# Shaping a nanobody against a phage Ryr domain protein

A phenylalanine near the target's C-terminus projects from a helix and meets side chains from both CDR1 and CDR3 of the starting nanobody. The target is a ryanodine receptor Ryr domain-containing protein from Caudoviricetes sp. All structures and binding effects here are computed, not measured.

Target: MAEIGGPVVNLSDDEIRLELLKLAHISLHEEYNFNREQQTWIWDAKVRNCLSNNTPVPEHPGYVSHPTDKDTVKRAKLFSEFIFGGK

Starting nanobody: QVQLQESGGGLVQAGGSLRLSCVASGRTLSRLFTVWFRQAPGKERKFVAAILGSNTLYAESVKGRFTISRDNAKNTVHLQMNSLKPEDTAVYYCHSLDDYSYEEYWGKGTQVTVSS

This is the structural model for those sequences.
Amino acid sequence: MAEIGGPVVNLSDDEIRLELLKLAHISLHEEYNFNREQQTWIWDAKVRNCLSNNTPVPEHPGYVSHPTDKDTVKRAKLFSEFIFGGK
Amino acid sequence: QVQLQESGGGLVQAGGSLRLSCVASGRTLSRLFTVWFRQAPGKERKFVAAILGSNTLYAESVKGRFTISRDNAKNTVHLQMNSLKPEDTAVYYCHSLDDYSYEEYWGKGTQVTVSS
Repeated sequence: MAEIGGPVVNLSDDEIRLELLKLAHISLHEEYNFNREQQTWIWDAKVRNCLSNNTPVPEHPGYVSHPTDKDTVKRAKLFSEFIFGGK
Repeated sequence: QVQLQESGGGLVQAGGSLRLSCVASGRTLSRLFTVWFRQAPGKERKFVAAILGSNTLYAESVKGRFTISRDNAKNTVHLQMNSLKPEDTAVYYCHSLDDYSYEEYWGKGTQVTVSS
């Protein structure tokens, strides 16, 4: 909550762009975590249903890939374009 | 079809407060990157504040005076504007981005006028 340290200064557009990079990182990882939880939930339910019905459990379809640094940069550019109109 | 509607603008004395609202229909705002911009006559549109999930970001000129928030039950994003100054006079726009589909949604703006 309280910030102790250096003075608060006016942020340039470049400082705002740096904050957008942080936001892009957070957004991608929150979505990844949500999708991973959803995939786990769906798979657990499918396995329980197969066991209850004495049917074979199918091959797991795989999980979503973890975000990369390239994904983060791409999303940060999207946010920057949205705020600054491509500048 | 998704539509955004701003409200809460008006005329207010310097030092006063206003609360802007941005209501969405057809789409939830809880997962969208929602931004308030403002545009004064003859000036470029400028970033004011943004919200995505629980994360907020403010232009330095409004930090400490303005607060952006979201009410998921009413599907509304608010901009609470305190300690208003004549230089805050502008049309305020609510603008949202779905950063996965790249769809953008716009409001028509609401006028805020701060008299000295």

Numbering is sequential along each chain, with no antibody scheme. That phenylalanine, Phe82, forms a hydrophobic patch with the target's Leu23, Leu78, Phe79 and Ile83, bordered by Glu19, Ser27, Glu30, Glu31, Lys74 and Arg75. Substitutions are always in the binder, and each candidate is built from and compared with the working design, the best so far.

## 1. R31I

Arg31 in CDR1 has no lasting contact with the target. Relative to the working design, R31I is predicted to bind worse. The candidate cannot be placed reliably on the target, so contacts do not explain the loss.

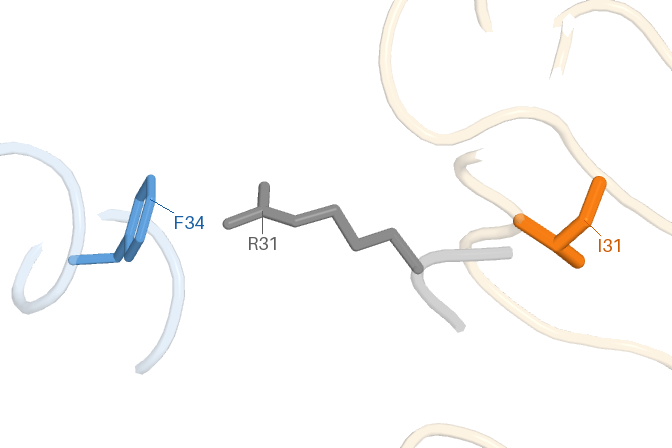
R31I is overlaid on the earlier pose near Phe34, with the old side chain gray, the new one orange and the target's residue blue. Throughout, dashed lines are the polar contacts of just the one model drawn; the description keeps to bonds found in a majority of the models.

## 2. L97M

Leu97 in CDR3 rests against the target's Leu78, Phe79 and Phe82. The L97M mutant looks like an improvement in the prediction and becomes the working design.

Met97 keeps both phenylalanines but leaves Leu78. The target's Arg75 gains hydrogen bonds from the binder's Tyr102 and Asp99 backbone, although its packing with Asp99 goes, as does the bond from binder Tyr100 to target Glu31. Flexible methionine may let the loop settle differently.

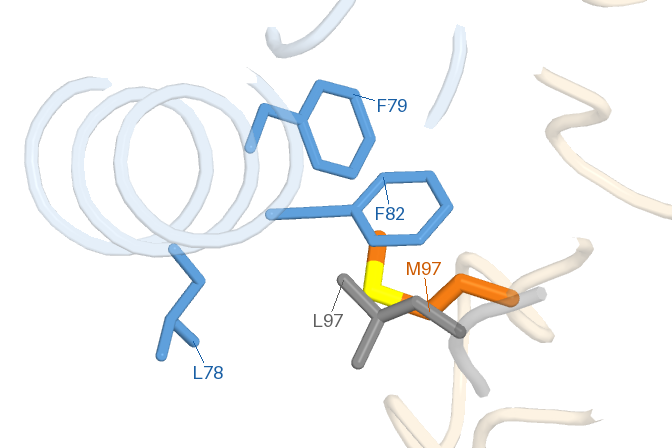
L97M is shown with the target's Leu78, Phe79 and Phe82.

## 3. L57V+D99P

Leu57 in CDR2 touches the target's Glu19, Leu20 and Leu23. Asp99 in CDR3 lies against target Phe79 and hydrogen-bonds to Ser27 and, through its backbone, Arg75. L57V+D99P is predicted to give a better binder, and both substitutions are carried forward.

Val57 keeps Glu19 and Leu23, while Pro99 lies against Arg75 and Phe79. The binder's Leu52, Asn55 and Met97 now reach the target's Ser27, Glu30 and Leu78, respectively, while binder Tyr102 loses its bond to Arg75. Proline may stiffen the loop in a useful shape, but neither substitution is tested alone.

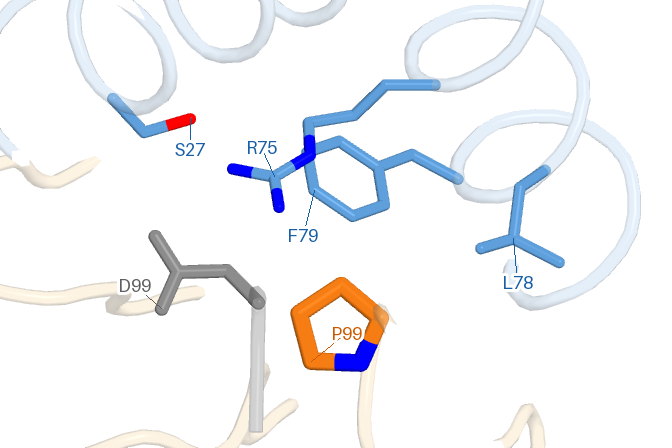
D99P is shown with the target's Ser27, Arg75, Leu78 and Phe79.

## 4. N55F+A59Y

In CDR2, Asn55 touches the target's Leu23 and hydrogen-bonds to Glu30, while Ala59 grazes target Ile16. N55F+A59Y is expected to make the nanobody a far poorer binder.

Phe55 contacts the target's Leu23, Ile26 and Glu30, and Tyr59 touches Ile16 and bonds to Ser12. However, the Glu30 hydrogen bond disappears, and the binder's Val57, Met97 and Pro99 each lose some packing. The added rings may gain local contact at the expense of the overall fit.

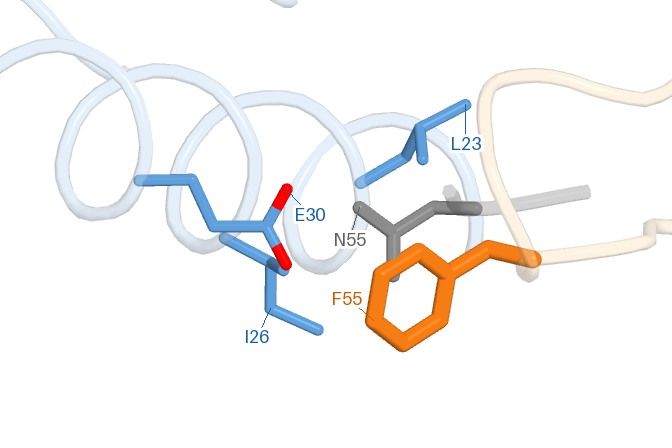
N55F is shown with the target's Leu23, Ile26 and Glu30.

## 5. T28N

Thr28 in CDR1 has no persistent partner on the target. The prediction places T28N about level with the working design, which stays unchanged. Asn28 finds no partner either, as suits a mild polar exchange outside the interface.

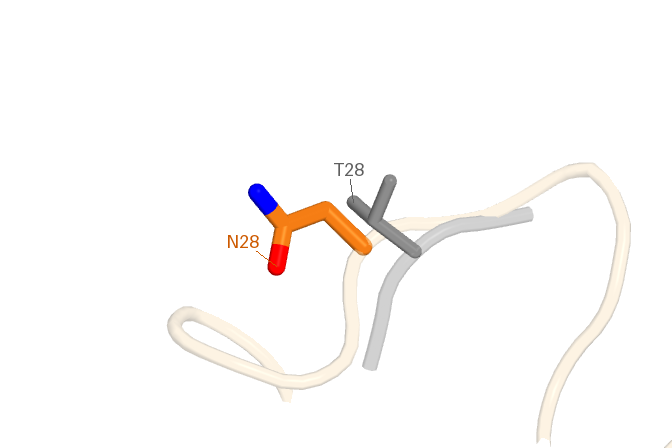
T28N is shown with no target residue close enough to draw.

## 6. L52A+Y100F

Leu52 in CDR2 contacts the target's Leu23, Ser27 and Phe79. Tyr100 in CDR3 leans on target Glu31 and hydrogen-bonds to it and to Arg75. When L52A+Y100F is introduced, the modelled complex is much weaker.

No dependable arrangement emerges. Alanine probably leaves a hydrophobic gap, and phenylalanine lacks tyrosine's bonding hydroxyl, so either could be responsible.

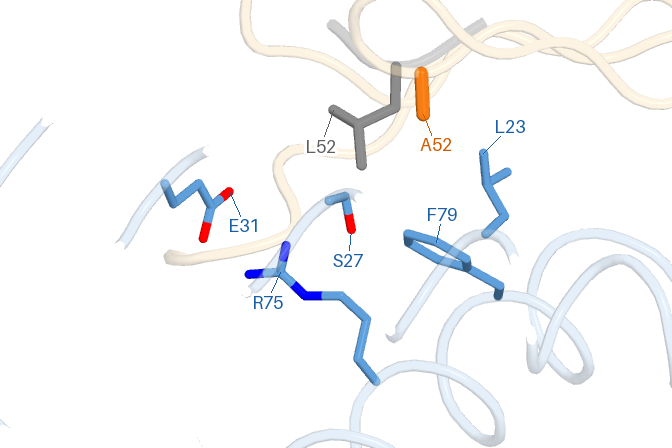
L52A is shown with the target's Leu23, Ser27, Glu31, Arg75 and Phe79.

## 7. E104Y

Glu104 in CDR3 sits against the target's Phe82. Relative to the working design, E104Y is predicted to bind worse. Tyr104 still touches Phe82 and gains no other partner. The contacts leave the loss unexplained, but an aromatic neighbour evidently does not guarantee that another ring helps.

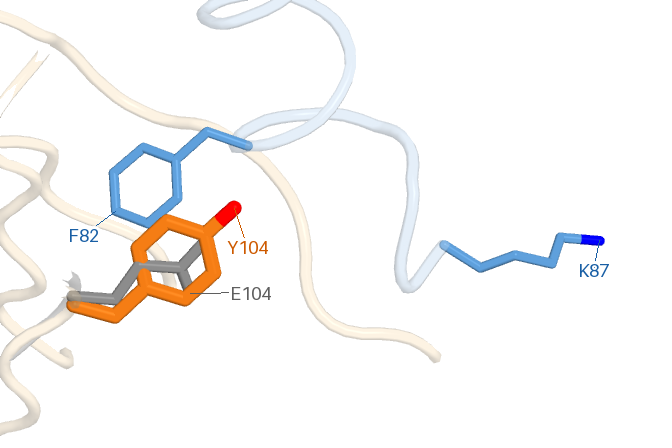
E104Y is shown with the target's Phe82 and Lys87.

## 8. F33H+N55H

Phe33 in CDR1 nestles among the target's Leu23, Phe79, Phe82 and Ile83, while Asn55 touches Leu23 and bonds to Glu30. In the prediction, the F33H+N55H mutant looks like a large step backward.

Its position on the target is uncertain. Polar histidine is plausibly a poor match for the patch's oily centre, although replacing Asn55 may also contribute.

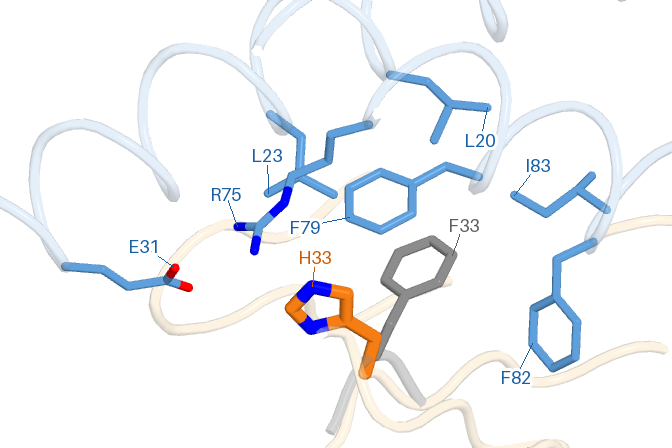
F33H is overlaid on the earlier pose, among target residues including Leu23, Phe79, Phe82 and Ile83.

## 9. L52M+P99D

Leu52 touches the target's Leu23, Ser27 and Phe79, and Pro99 touches Arg75 and Phe79. Against the working design, L52M+P99D is predicted to leave a much poorer binder.

Met52 keeps leucine's partners, Asp99 regains its bonds to Ser27 and Arg75, and binder Phe33 reaches target Leu20. More hydrogen bonds therefore need not mean a better design. Both substitutions add flexibility, and aspartate is costly to strip of water, which may outweigh the gains.

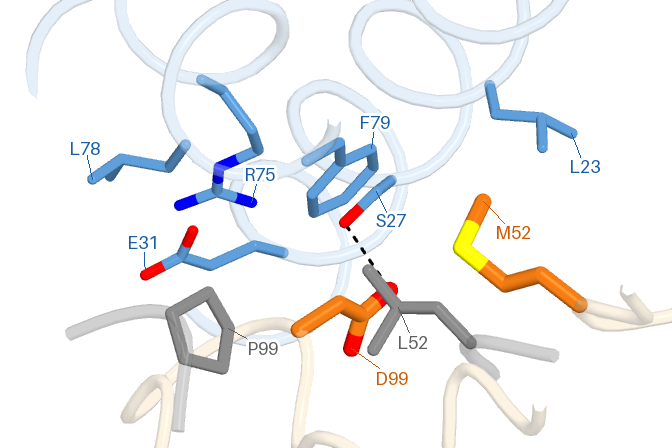
L52M+P99D is shown with target residues including Leu23, Ser27, Arg75 and Phe79.

## 10. M97Y+E104F

Met97 lies against the target's Leu78, Phe79 and Phe82, the last of which Glu104 also touches. M97Y+E104F is expected to make the nanobody a far poorer binder of the target. No trustworthy binding geometry results. Two new rings may crowd Phe82, and the loss with E104Y suggests that position 104 could share the blame.

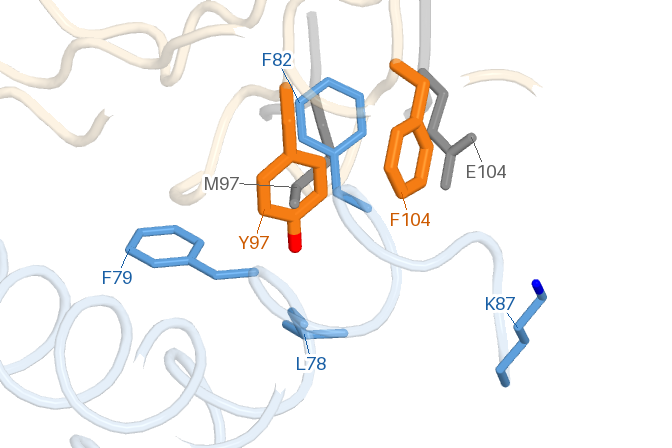
M97Y+E104F is shown with the target's Leu78, Phe79, Phe82 and Lys87.

## 11. L52Y+V57E

Leu52 meets the target's Leu23, Ser27 and Phe79, while Val57 meets Glu19 and Leu23. The prediction places L52Y+V57E far below the working design. The new contacts cannot be assigned reliably. Tyrosine may be too large for leucine's space, and Glu57 may be repelled by the target's Glu19.

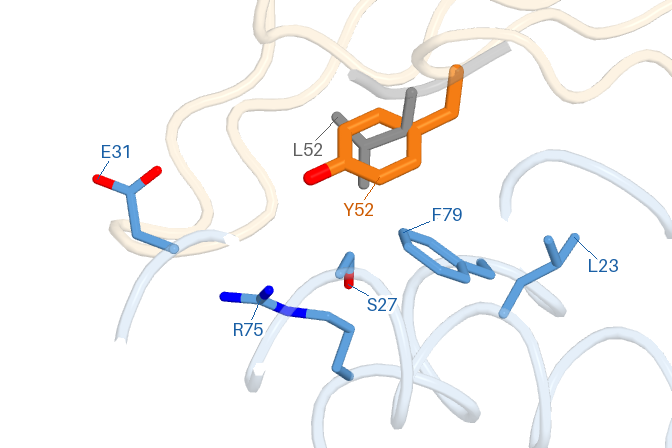
L52Y is shown with the target's Leu23, Ser27, Glu31, Arg75 and Phe79.

## 12. M97W+P99E

Met97 and Pro99 together cover the target's Arg75, Leu78, Phe79 and Phe82. When M97W+P99E is introduced, the computed complex is far weaker, and its geometry is unresolved. Tryptophan may overfill the space, while glutamate removes proline's constraint and brings charge toward Phe79.

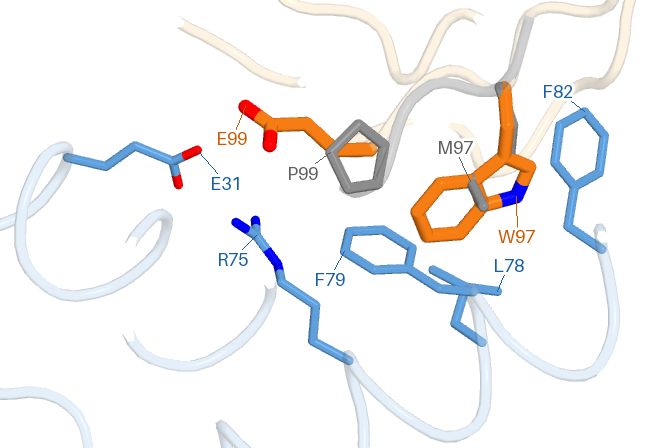
M97W+P99E is overlaid on the earlier pose near the target's Glu31, Arg75, Leu78, Phe79 and Phe82.

## 13. F33W+Y102V

Phe33 contacts the target's Leu23, Phe79, Phe82 and Ile83. Tyr102 in CDR3 rests on target Leu78 and hydrogen-bonds to Lys74. F33W+Y102V is predicted to bind much worse than the working design.

No convincing placement appears. Tryptophan may not fit the centre of the patch, and valine may be too short to reach Leu78.

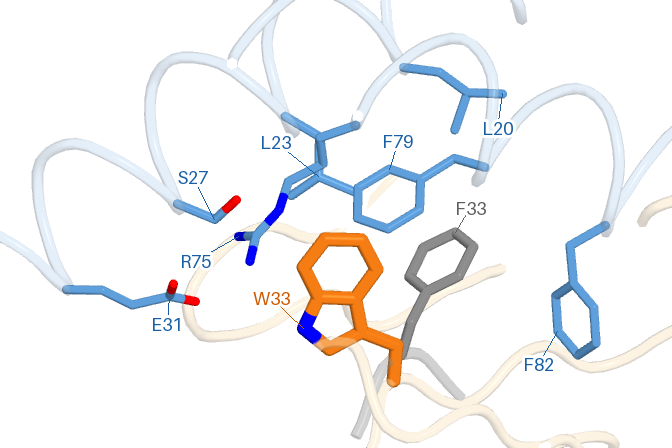
F33W is overlaid on the earlier pose, among target residues including Leu23, Phe79 and Phe82.

## 14. S54A+Y100F

Ser54 in CDR2 only brushes the target's Glu30, whereas Tyr100 hydrogen-bonds to Glu31 and Arg75. As modelled, the S54A+Y100F mutant looks like a step backward.

Phe100 still leans on Glu31 but makes neither bond, and Ala54 has no stable partner. The binder's Val57 and Met97 also lose the target's Leu23 and Leu78, respectively. The missing tyrosine hydroxyl is a plausible cause, though S54A cannot be excluded.

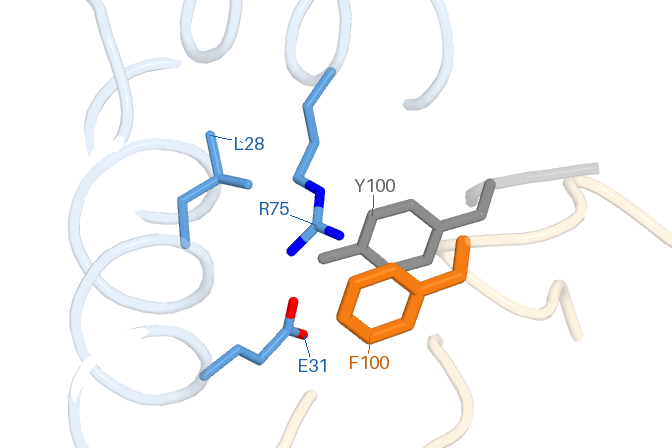
Y100F is shown with the target's Leu28, Glu31 and Arg75.

## 15. Y102R

Tyr102 touches the target's Leu78 and bonds to Lys74. Y102R is predicted to leave binding about unchanged, and it is not kept. Arg102 preserves the Leu78 contact but puts a positive charge beside Lys74. This tolerance suggests that the hydrogen bond contributes little.

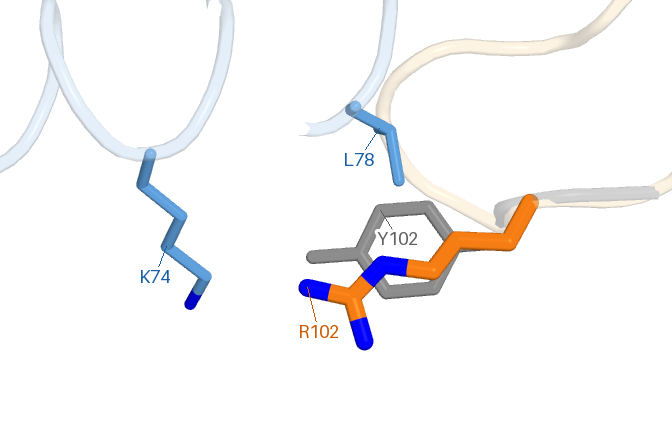
Y102R is shown with the target's Lys74 and Leu78.

## 16. L52G+S54F+Y100W

Leu52 contacts the target's Leu23, Ser27 and Phe79, Ser54 skims Glu30, and Tyr100 bonds to Glu31 and Arg75. L52G+S54F+Y100W is expected to make the nanobody a much poorer binder.

The model settles on no clear complex. Glycine removes a packing side chain while two larger rings arrive at the polar rim, and any of these could disturb the fit.

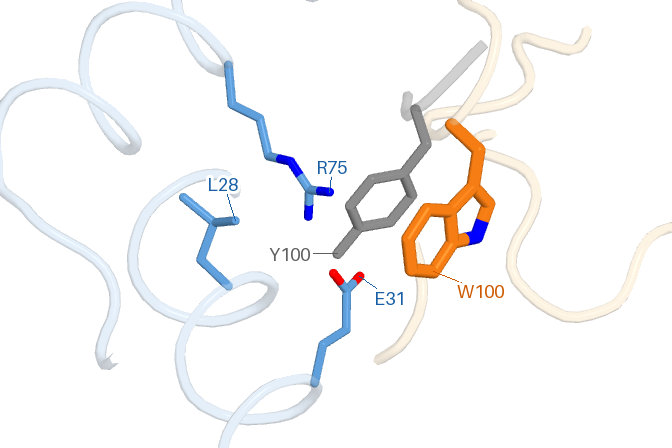
Y100W is overlaid on the earlier pose near the target's Leu28, Glu31 and Arg75.

## 17. H95A+M97L+E104Q

His95, Met97 and Glu104 in CDR3 all touch the target's Phe82, and Met97 also reaches Leu78 and Phe79. The prediction places H95A+M97L+E104Q above the working design, and all three are kept.

Each new residue retains its predecessor's partners, and the binder's framework Trp106 now meets Phe82. Less bulk at 95 and no charge at 104 may let that ring sit more comfortably. No single substitution earns the credit, and the return to Leu97 reverses a change that helped earlier.

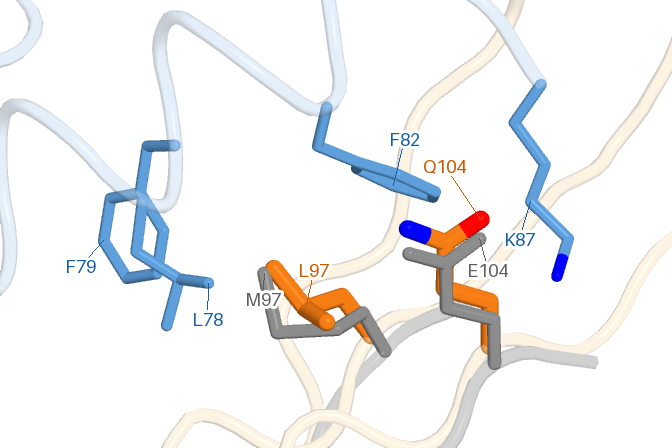
M97L+E104Q is shown with the target's Leu78, Phe79, Phe82 and Lys87.

## What this target wants from a binder

Candidate 17 is the best overall and is predicted to bind far better than the start, with a confidently modelled interface. Its net substitutions are L57V+H95A+D99P+E104Q.

Final nanobody: QVQLQESGGGLVQAGGSLRLSCVASGRTLSRLFTVWFRQAPGKERKFVAAILGSNTVYAESVKGRFTISRDNAKNTVHLQMNSLKPEDTAVYYCASLDPYSYEQYWGKGTQVTVSS

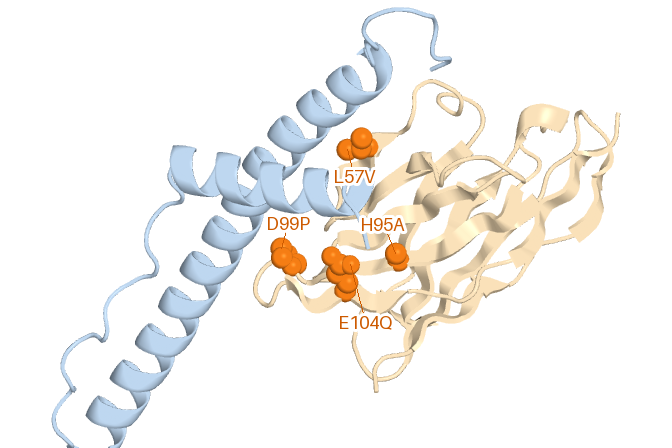
The final complex shows the target in pale blue and the binder in pale orange, with side chains that differ from the start as orange spheres.

The predictions favor a close-fitting hydrophobic surface over the target's Leu23, Phe79, Phe82 and Ile83. The binder supplies it with Phe33, Leu52 and leucine or methionine at 97, supported by Val35, Phe37, Phe47 and Trp106, which are never varied. Compact Val57 and rigid Pro99 are favored as a pair, as are small Ala95 and neutral Gln104 alongside Leu97.

At the rim, the predictions favor keeping the binder's Asn55 and Tyr100 as hydrogen-bond partners for the target's Glu30, Glu31 and Arg75. Binder position 102 accepts tyrosine or arginine, both long enough to reach target Leu78, and binder Arg31 is preferred to isoleucine for no evident reason.

They disfavor new aromatic rings at binder positions 52, 55, 97 and 104, shrinking Leu52, exchanging Phe33 for histidine or tryptophan, and acidic residues at 57 or 99. Most of these warnings come from combined substitutions, so they are firmer for the combinations than for any one position.